Designing a minibinder against a Halanaerobium glutaredoxin

The target was a glutaredoxin from Halanaerobium, or possibly one domain of it. Glutaredoxins are small redox proteins that use cysteine for thiol and disulfide exchange.

The target sequence was: MSLIGKIKNMINQKKIIYSSEVCSDCQLAEKFFKNNKIDIEIKHIENQENRKELKKRHGKVLVPTIILGNDKFIGFEQNKDMIKKKLNL

The starting design, an 88-residue minibinder, was: SRKLIDDVIEMIKDHANIFKSEPKKKRKEYFRMIRQMVKELQKGRVDTVINLVKLKKKEMEKQGKTKEPFFKFLRLVERELKKVKAAN

Backbone model:
Amino acid sequence: MSLIGKIKNMINQKKIIYSSEVCSDCQLAEKFFKNNKIDIEIKHIENQENRKELKKRHGKVLVPTIILGNDKFIGFEQNKDMIKKKLNL
Amino acid sequence: SRKLIDDVIEMIKDHANIFKSEPKKKRKEYFRMIRQMVKELQKGRVDTVINLVKLKKKEMEKQGKTKEPFFKFLRLVERELKKVKAAN
């Protein structure tokens, strides 16, 4: 696999959820990923560094913010069908 | 310290986005309390805000609202302010 191919593969495998224990939609998303055995990095905004990262990279602290490769989804339930499709579920 | 209080203020403001989609009556009530908490924290009044949070949580418990996002938010604020108090 070429260096460019390795970089594209790493980008396509990036999975992050910015989440909060306070947010009901966030907890539904985390349960969904766990139940489907999706390896996703959970970044809780209760942690200051995660809030700063989310604000810097995405402008606002909105949860859940779900990163799947090059796609960004703000909100889980309203995007559930598209998230399933992206994950081949 | 003042830095720790400012971190909690930022946390409160960042979590407030969760409540922007609430119905108008709830939204008005929640943001009134959020503004009050921020105002008191800006004055360094950590114990005052802890007491305000405890009172509101007790009211919400009597109403059966312990699973609502705002109750969970108040629990988070209380937890963080207790850490600030313990660090001083």

The site on the target included a loop running through S20, E21, V22 and C23, with S24 beginning a helix just beyond it. Other loops supplied I45, E46, V61, L62 and V63, while Q48, R51 and K55 formed a polar helical edge. The binder met this surface with its first helix, from D7 to I18, and its fourth, from P69 to R79.

All structures and outcomes here were computed, and none was confirmed by experiment. Each variant was built on the working design, meaning the best so far, and compared with it.

The first variant changed M to W at position 11, and it ranked far lower. In the binder's first helix, M11 had rested against the target's R51. With tryptophan, the prediction gave no reliable placement of the binder. A flexible methionine can mold itself along an arginine side chain, whereas a broad, rigid ring may have found too little room.

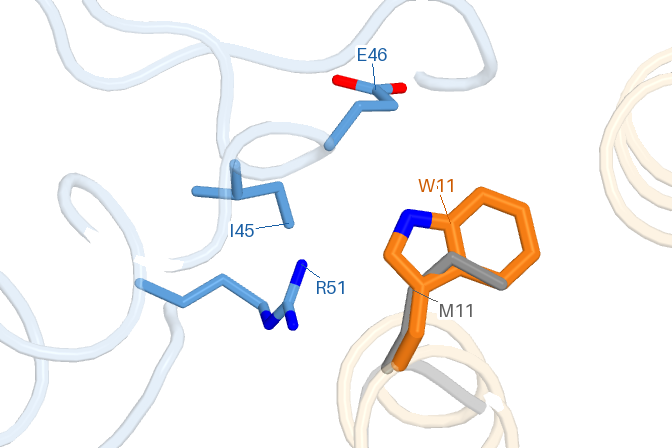
M to W at position 11 near the target's I45, E46 and R51, with the old side chain in gray, the new one in orange and target residues in blue. Throughout, dashed lines are the polar contacts of just the one model drawn; the text goes by what most predictions agree on, which may be fewer bonds.

Changing D to Q at position 14 together with I to A at position 18 gave a much poorer predicted binder. The binder's D14 had formed salt bridges with the target's R51 and K55 and touched V61, while I18 had nestled against V22, C23 and V63. No dependable pose remained. Losing the charge or the hydrophobic bulk could each have been responsible.

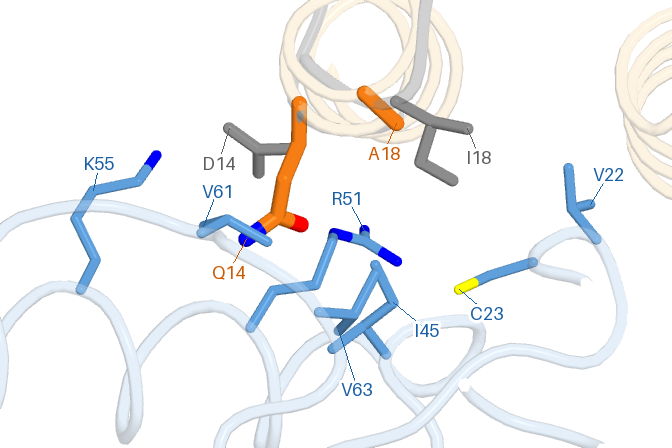
D to Q at position 14 and I to A at position 18, laid onto the earlier pose, with the target's V22, C23, R51, K55 and V63.

The next variant combined N to R at position 17 with I to F at position 18, and came out far behind in the prediction. The binder's N17 had hydrogen bonded to the backbone of the target's V61 and leaned on L62. Both replacements were larger and may have crowded the target's loops, but the pose was too uncertain to blame either one.

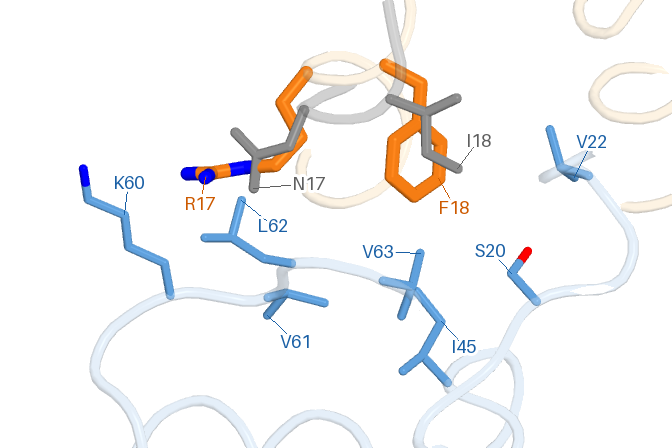
N to R at position 17 and I to F at position 18, near the target's V22, V61, L62 and V63.

In the fourth helix, L to I at position 76 was expected to reduce affinity. Isoleucine lay against the target's E46 just as leucine had. The binder even gained contacts elsewhere, with D7 reaching R51 and pressing on Q48, and H15 meeting E46. The contacts therefore did not explain the loss, although branching close to the backbone does make isoleucine less comfortable in a helix.

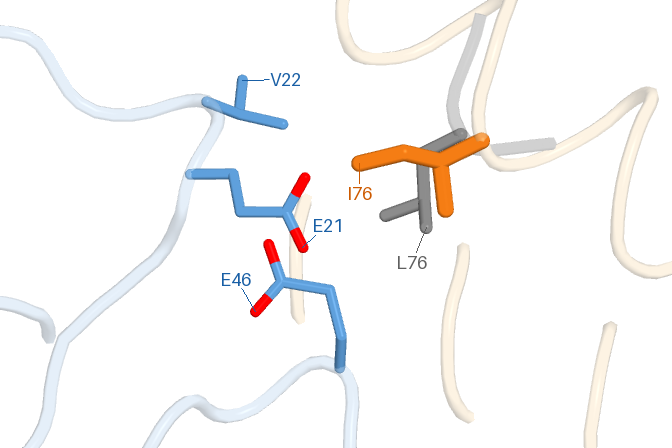
L to I at position 76, with the target's E21, V22 and E46.

The mutation N to P at position 17 was predicted to be harmless, leaving the ranking about level. Proline gave up the hydrogen bond to the target's V61 and the contact with L62, and made no lasting contact in their place. Those interactions apparently contributed little. With nothing gained, the working design kept its asparagine.

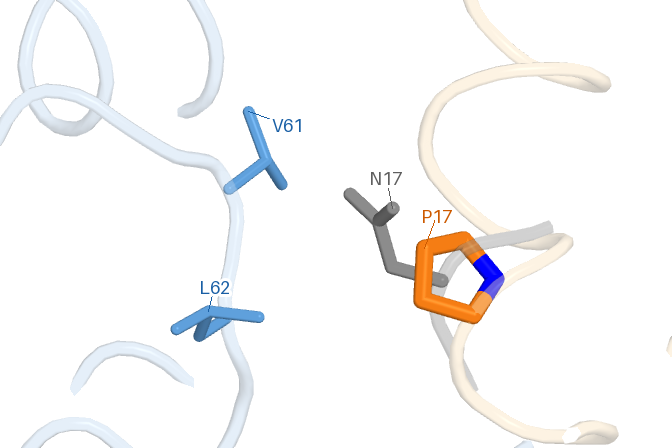
N to P at position 17, beside the target's V61 and L62.

Changing I to Y at position 18 ranked far lower. Isoleucine had fitted against the target's V22, C23 and V63, and with tyrosine the binder could not be placed with confidence. This mutation came alone, so it pointed directly at position 18. Together with the alanine and phenylalanine variants, it suggested a nonpolar patch suited to a medium aliphatic side chain.

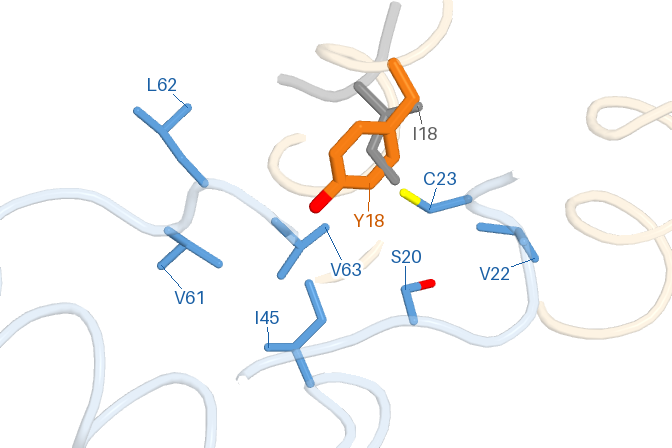
I to Y at position 18, among the target's V22, C23, I45 and V63.

A variant with D to N at position 7 and K to A at position 72 was a poorer predicted binder. The binder's N7 kept the hydrogen bond to the target's Q48 and added one to R51, and A72 still touched V22, so the contacts offered no clear reason. Removing a negative charge near R51 or shortening the side chain over V22 might have mattered.

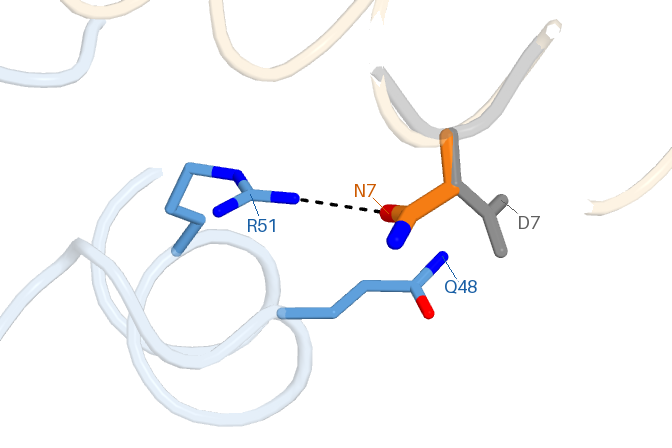
D to N at position 7, with the target's Q48 and R51.

Pairing F to H at position 73 with R to E at position 79 was predicted to be very harmful. The binder's F73 had lain against the target's V22, which the more polar histidine only grazed. R79 had made a salt bridge with the target's E21, whereas glutamate made no stable contact and would be expected to repel it. Either loss, or both, could account for the result.

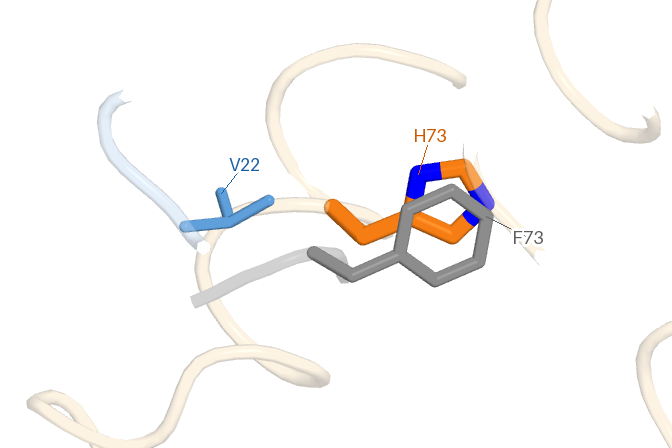
F to H at position 73, next to the target's V22.

Next came D to N at position 14 with L to I at position 76, which fell far behind in the prediction. No trustworthy pose was found. The isoleucine alone had cost less and preserved the pose, which cast suspicion on position 14. Asparagine has nearly the shape of aspartate but cannot form its salt bridges to the target's R51 and K55. Like the glutamine variant, this suggested that the charge mattered.

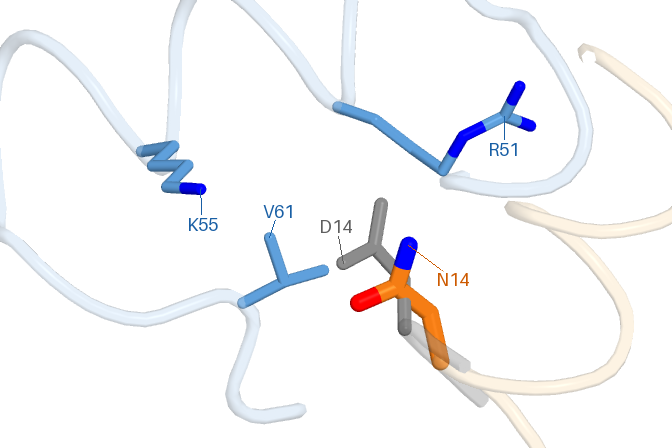
D to N at position 14, with the target's R51, K55 and V61.

The mutation L to R at position 76 was expected to reduce affinity sharply. Leucine had sat against the target's E46, and with E21 also nearby, a positive charge might have seemed a natural partner. Yet the binder lost any well-defined placement. Since isoleucine had also fallen short, the position seemed to depend on leucine's particular shape.

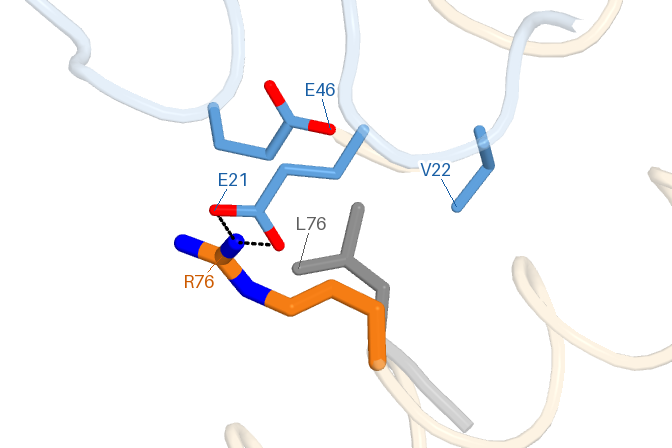
L to R at position 76, near the target's E21, V22 and E46.

Changing P to L at position 69 also ranked far lower. Proline had touched the target's V22 from the beginning of the binder's fourth helix, and leucine left the pose unresolved. A larger hydrophobic side chain may have been a poor fit so close to the loop's backbone and the polar S24.

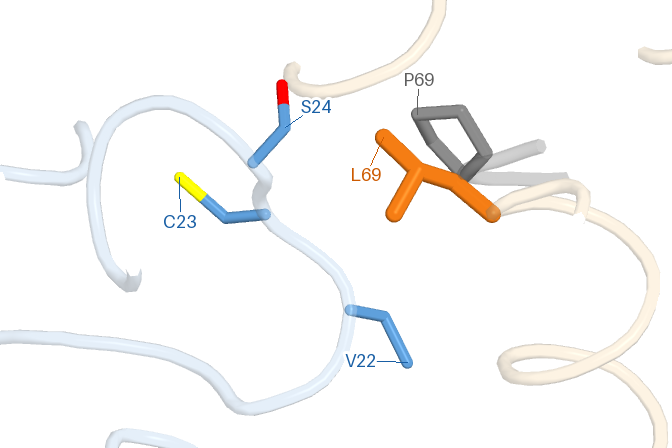
P to L at position 69, facing the target's V22, C23 and S24.

With D to Y at position 7, the design came out behind in the prediction. Tyrosine lay against the target's Q48 but lost the hydrogen bond that aspartate had made to it. Across the interface, the binder's F73 also lost contact with V22, hinting that the large ring shifted the binder. Like asparagine, tyrosine also removed a negative charge near the target's R51.

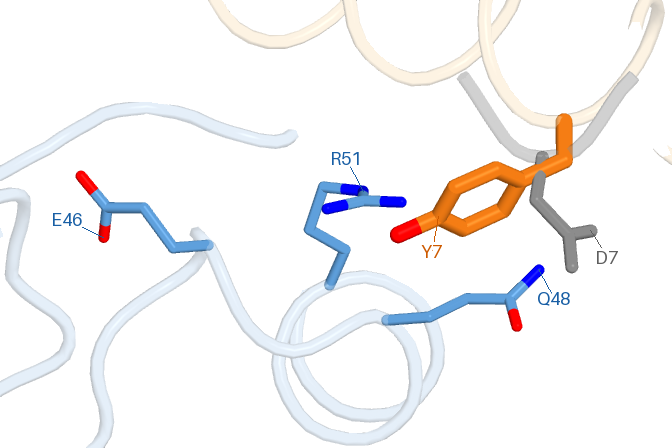
D to Y at position 7, with the target's E46, Q48 and R51.

The mutation K to R at position 72 was expected to enhance affinity. Lysine had simply rested on the target's V22. Arginine kept that contact and added hydrogen bonds to S24 and to the backbone of E21 and V22. The charge was unchanged, so the gain probably came from the flat guanidinium group, which can donate hydrogen bonds to neighboring acceptors along a loop.

The first helix also engaged more fully. The binder's D7 gained a salt bridge to the target's R51 and packed against Q48, and H15 hydrogen bonded to S20. This variant became the working design, and R72 was carried forward.

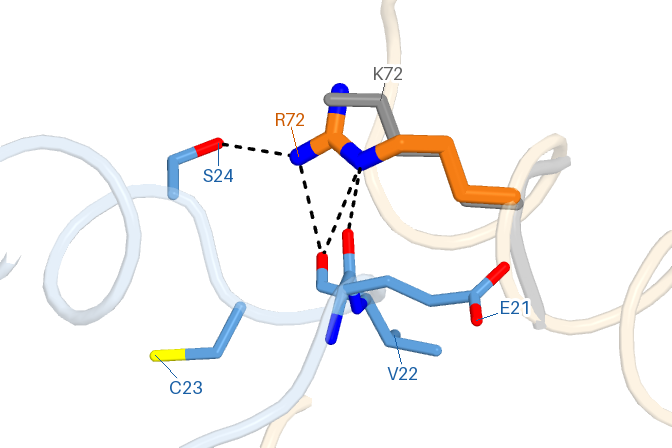
K to R at position 72, along the target's E21, V22, C23 and S24.

On that background, F to Y at position 71 ranked about the same. Neither ring made a sustained contact with the target, so the added hydroxyl presumably had little to offer the interface. The mutation was not kept.

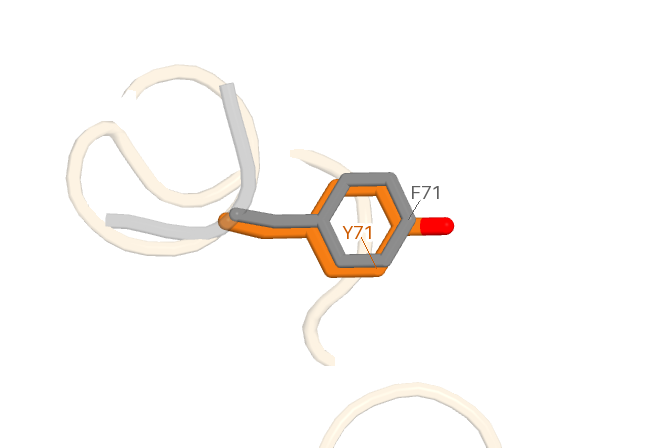
F to Y at position 71, with no target residue close enough to be drawn.

Changing H to N at position 15 gave a much poorer predicted binder. In the working design, H15 hydrogen bonded to the target's S20 and fitted against V22, I45 and E46. Asparagine preserved the hydrogen bond but lost the packing. The histidine's value therefore seemed to lie largely in its ring filling the space between the target's loops.

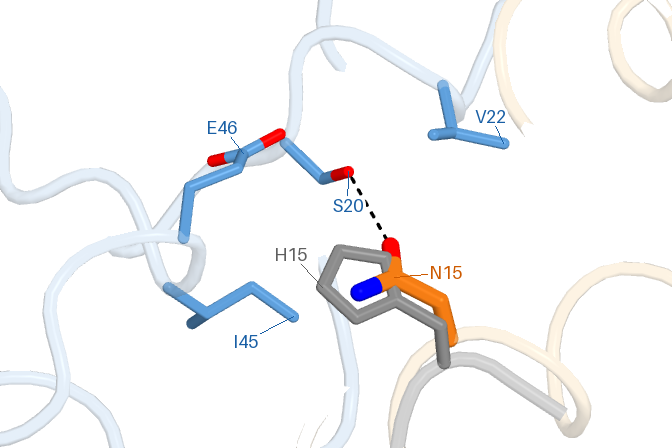
H to N at position 15, among the target's S20, V22, I45 and E46.

Combining R to K at position 72 with R to N at position 75 was predicted to be harmful. Lysine again only rested on the target's V22, the hydrogen bonds to E21, V22 and S24 vanished, and the binder's H15 let go of S20. R75 had merely brushed the target's E21, and asparagine did not stay in contact. Undoing the earlier gain at position 72 was the likely cause, though position 75 may have contributed. Both arginines stayed.

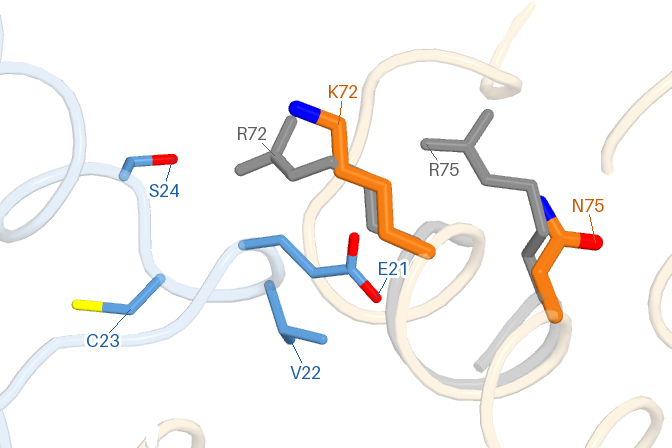
R to K at position 72 and R to N at position 75, with the target's E21, V22, C23 and S24.

A variant with P to D at position 69 and F to L at position 73 ranked higher. Where proline had touched only the target's V22, aspartate lay along V22, C23 and S24, and hydrogen bonded to both the side chain and backbone of S24. A small carboxylate suits the start of a helix, where backbone amides lack partners, and leucine at position 69 could not have offered such bonds. At position 73, leucine maintained the nonpolar contact with V22. Neither mutation was tested alone, so the credit belonged to the pair, and both were kept.

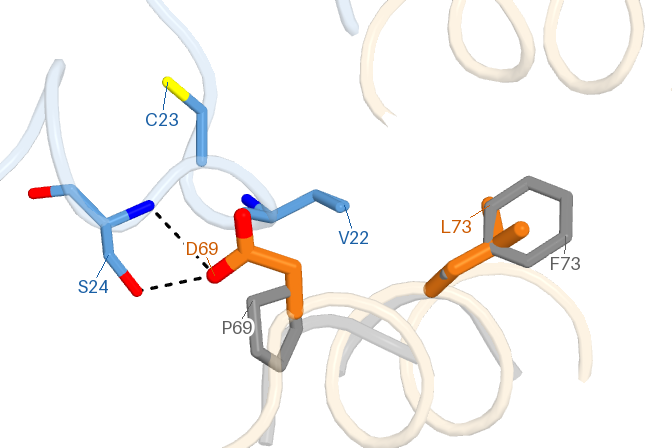
P to D at position 69 and F to L at position 73, against the target's V22, C23 and S24.

That variant was the best overall. Carrying D69, R72 and L73, it ranked far above the starting design and had a confidently predicted interface.

Its sequence was: SRKLIDDVIEMIKDHANIFKSEPKKKRKEYFRMIRQMVKELQKGRVDTVINLVKLKKKEMEKQGKTKEDFFRLLRLVERELKKVKAAN

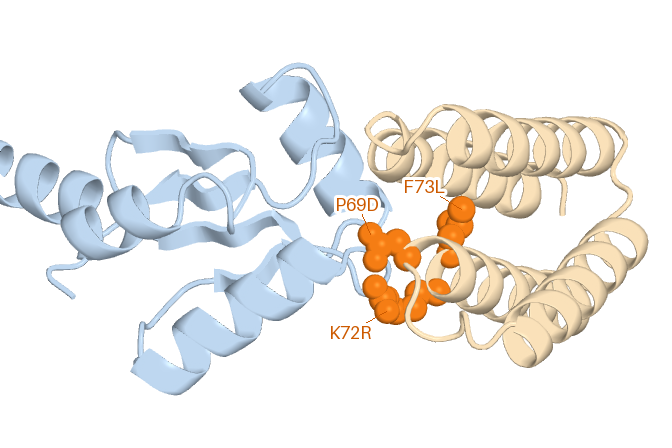
The whole final complex, with the target in pale blue, the binder in pale orange and the side chains that differ from the start as orange spheres.

For this target, the predictions favored a binder that enclosed V22 with well-fitting side chains. That meant isoleucine at binder position 18, the histidine ring at 15, and leucine at 73 and 76. They also favored hydrogen bonds to the target's E21 to S24 stretch, supplied by arginine at 72 and by aspartate at 69, the latter tested only alongside L73.

Toward the target's R51 and K55, the preferred face was acidic, with aspartate at binder positions 7 and 14, the untested E10 alongside, and a flexible methionine at 11. Arginine at 79 complemented the target's E21. Position 17 tolerated proline and position 71 tolerated tyrosine, without benefit. The predictions argued against large aromatic rings at 7, 11 and 18, neutralizing D14, shrinking H15, placing leucine at 69, and replacing L76 with isoleucine or arginine.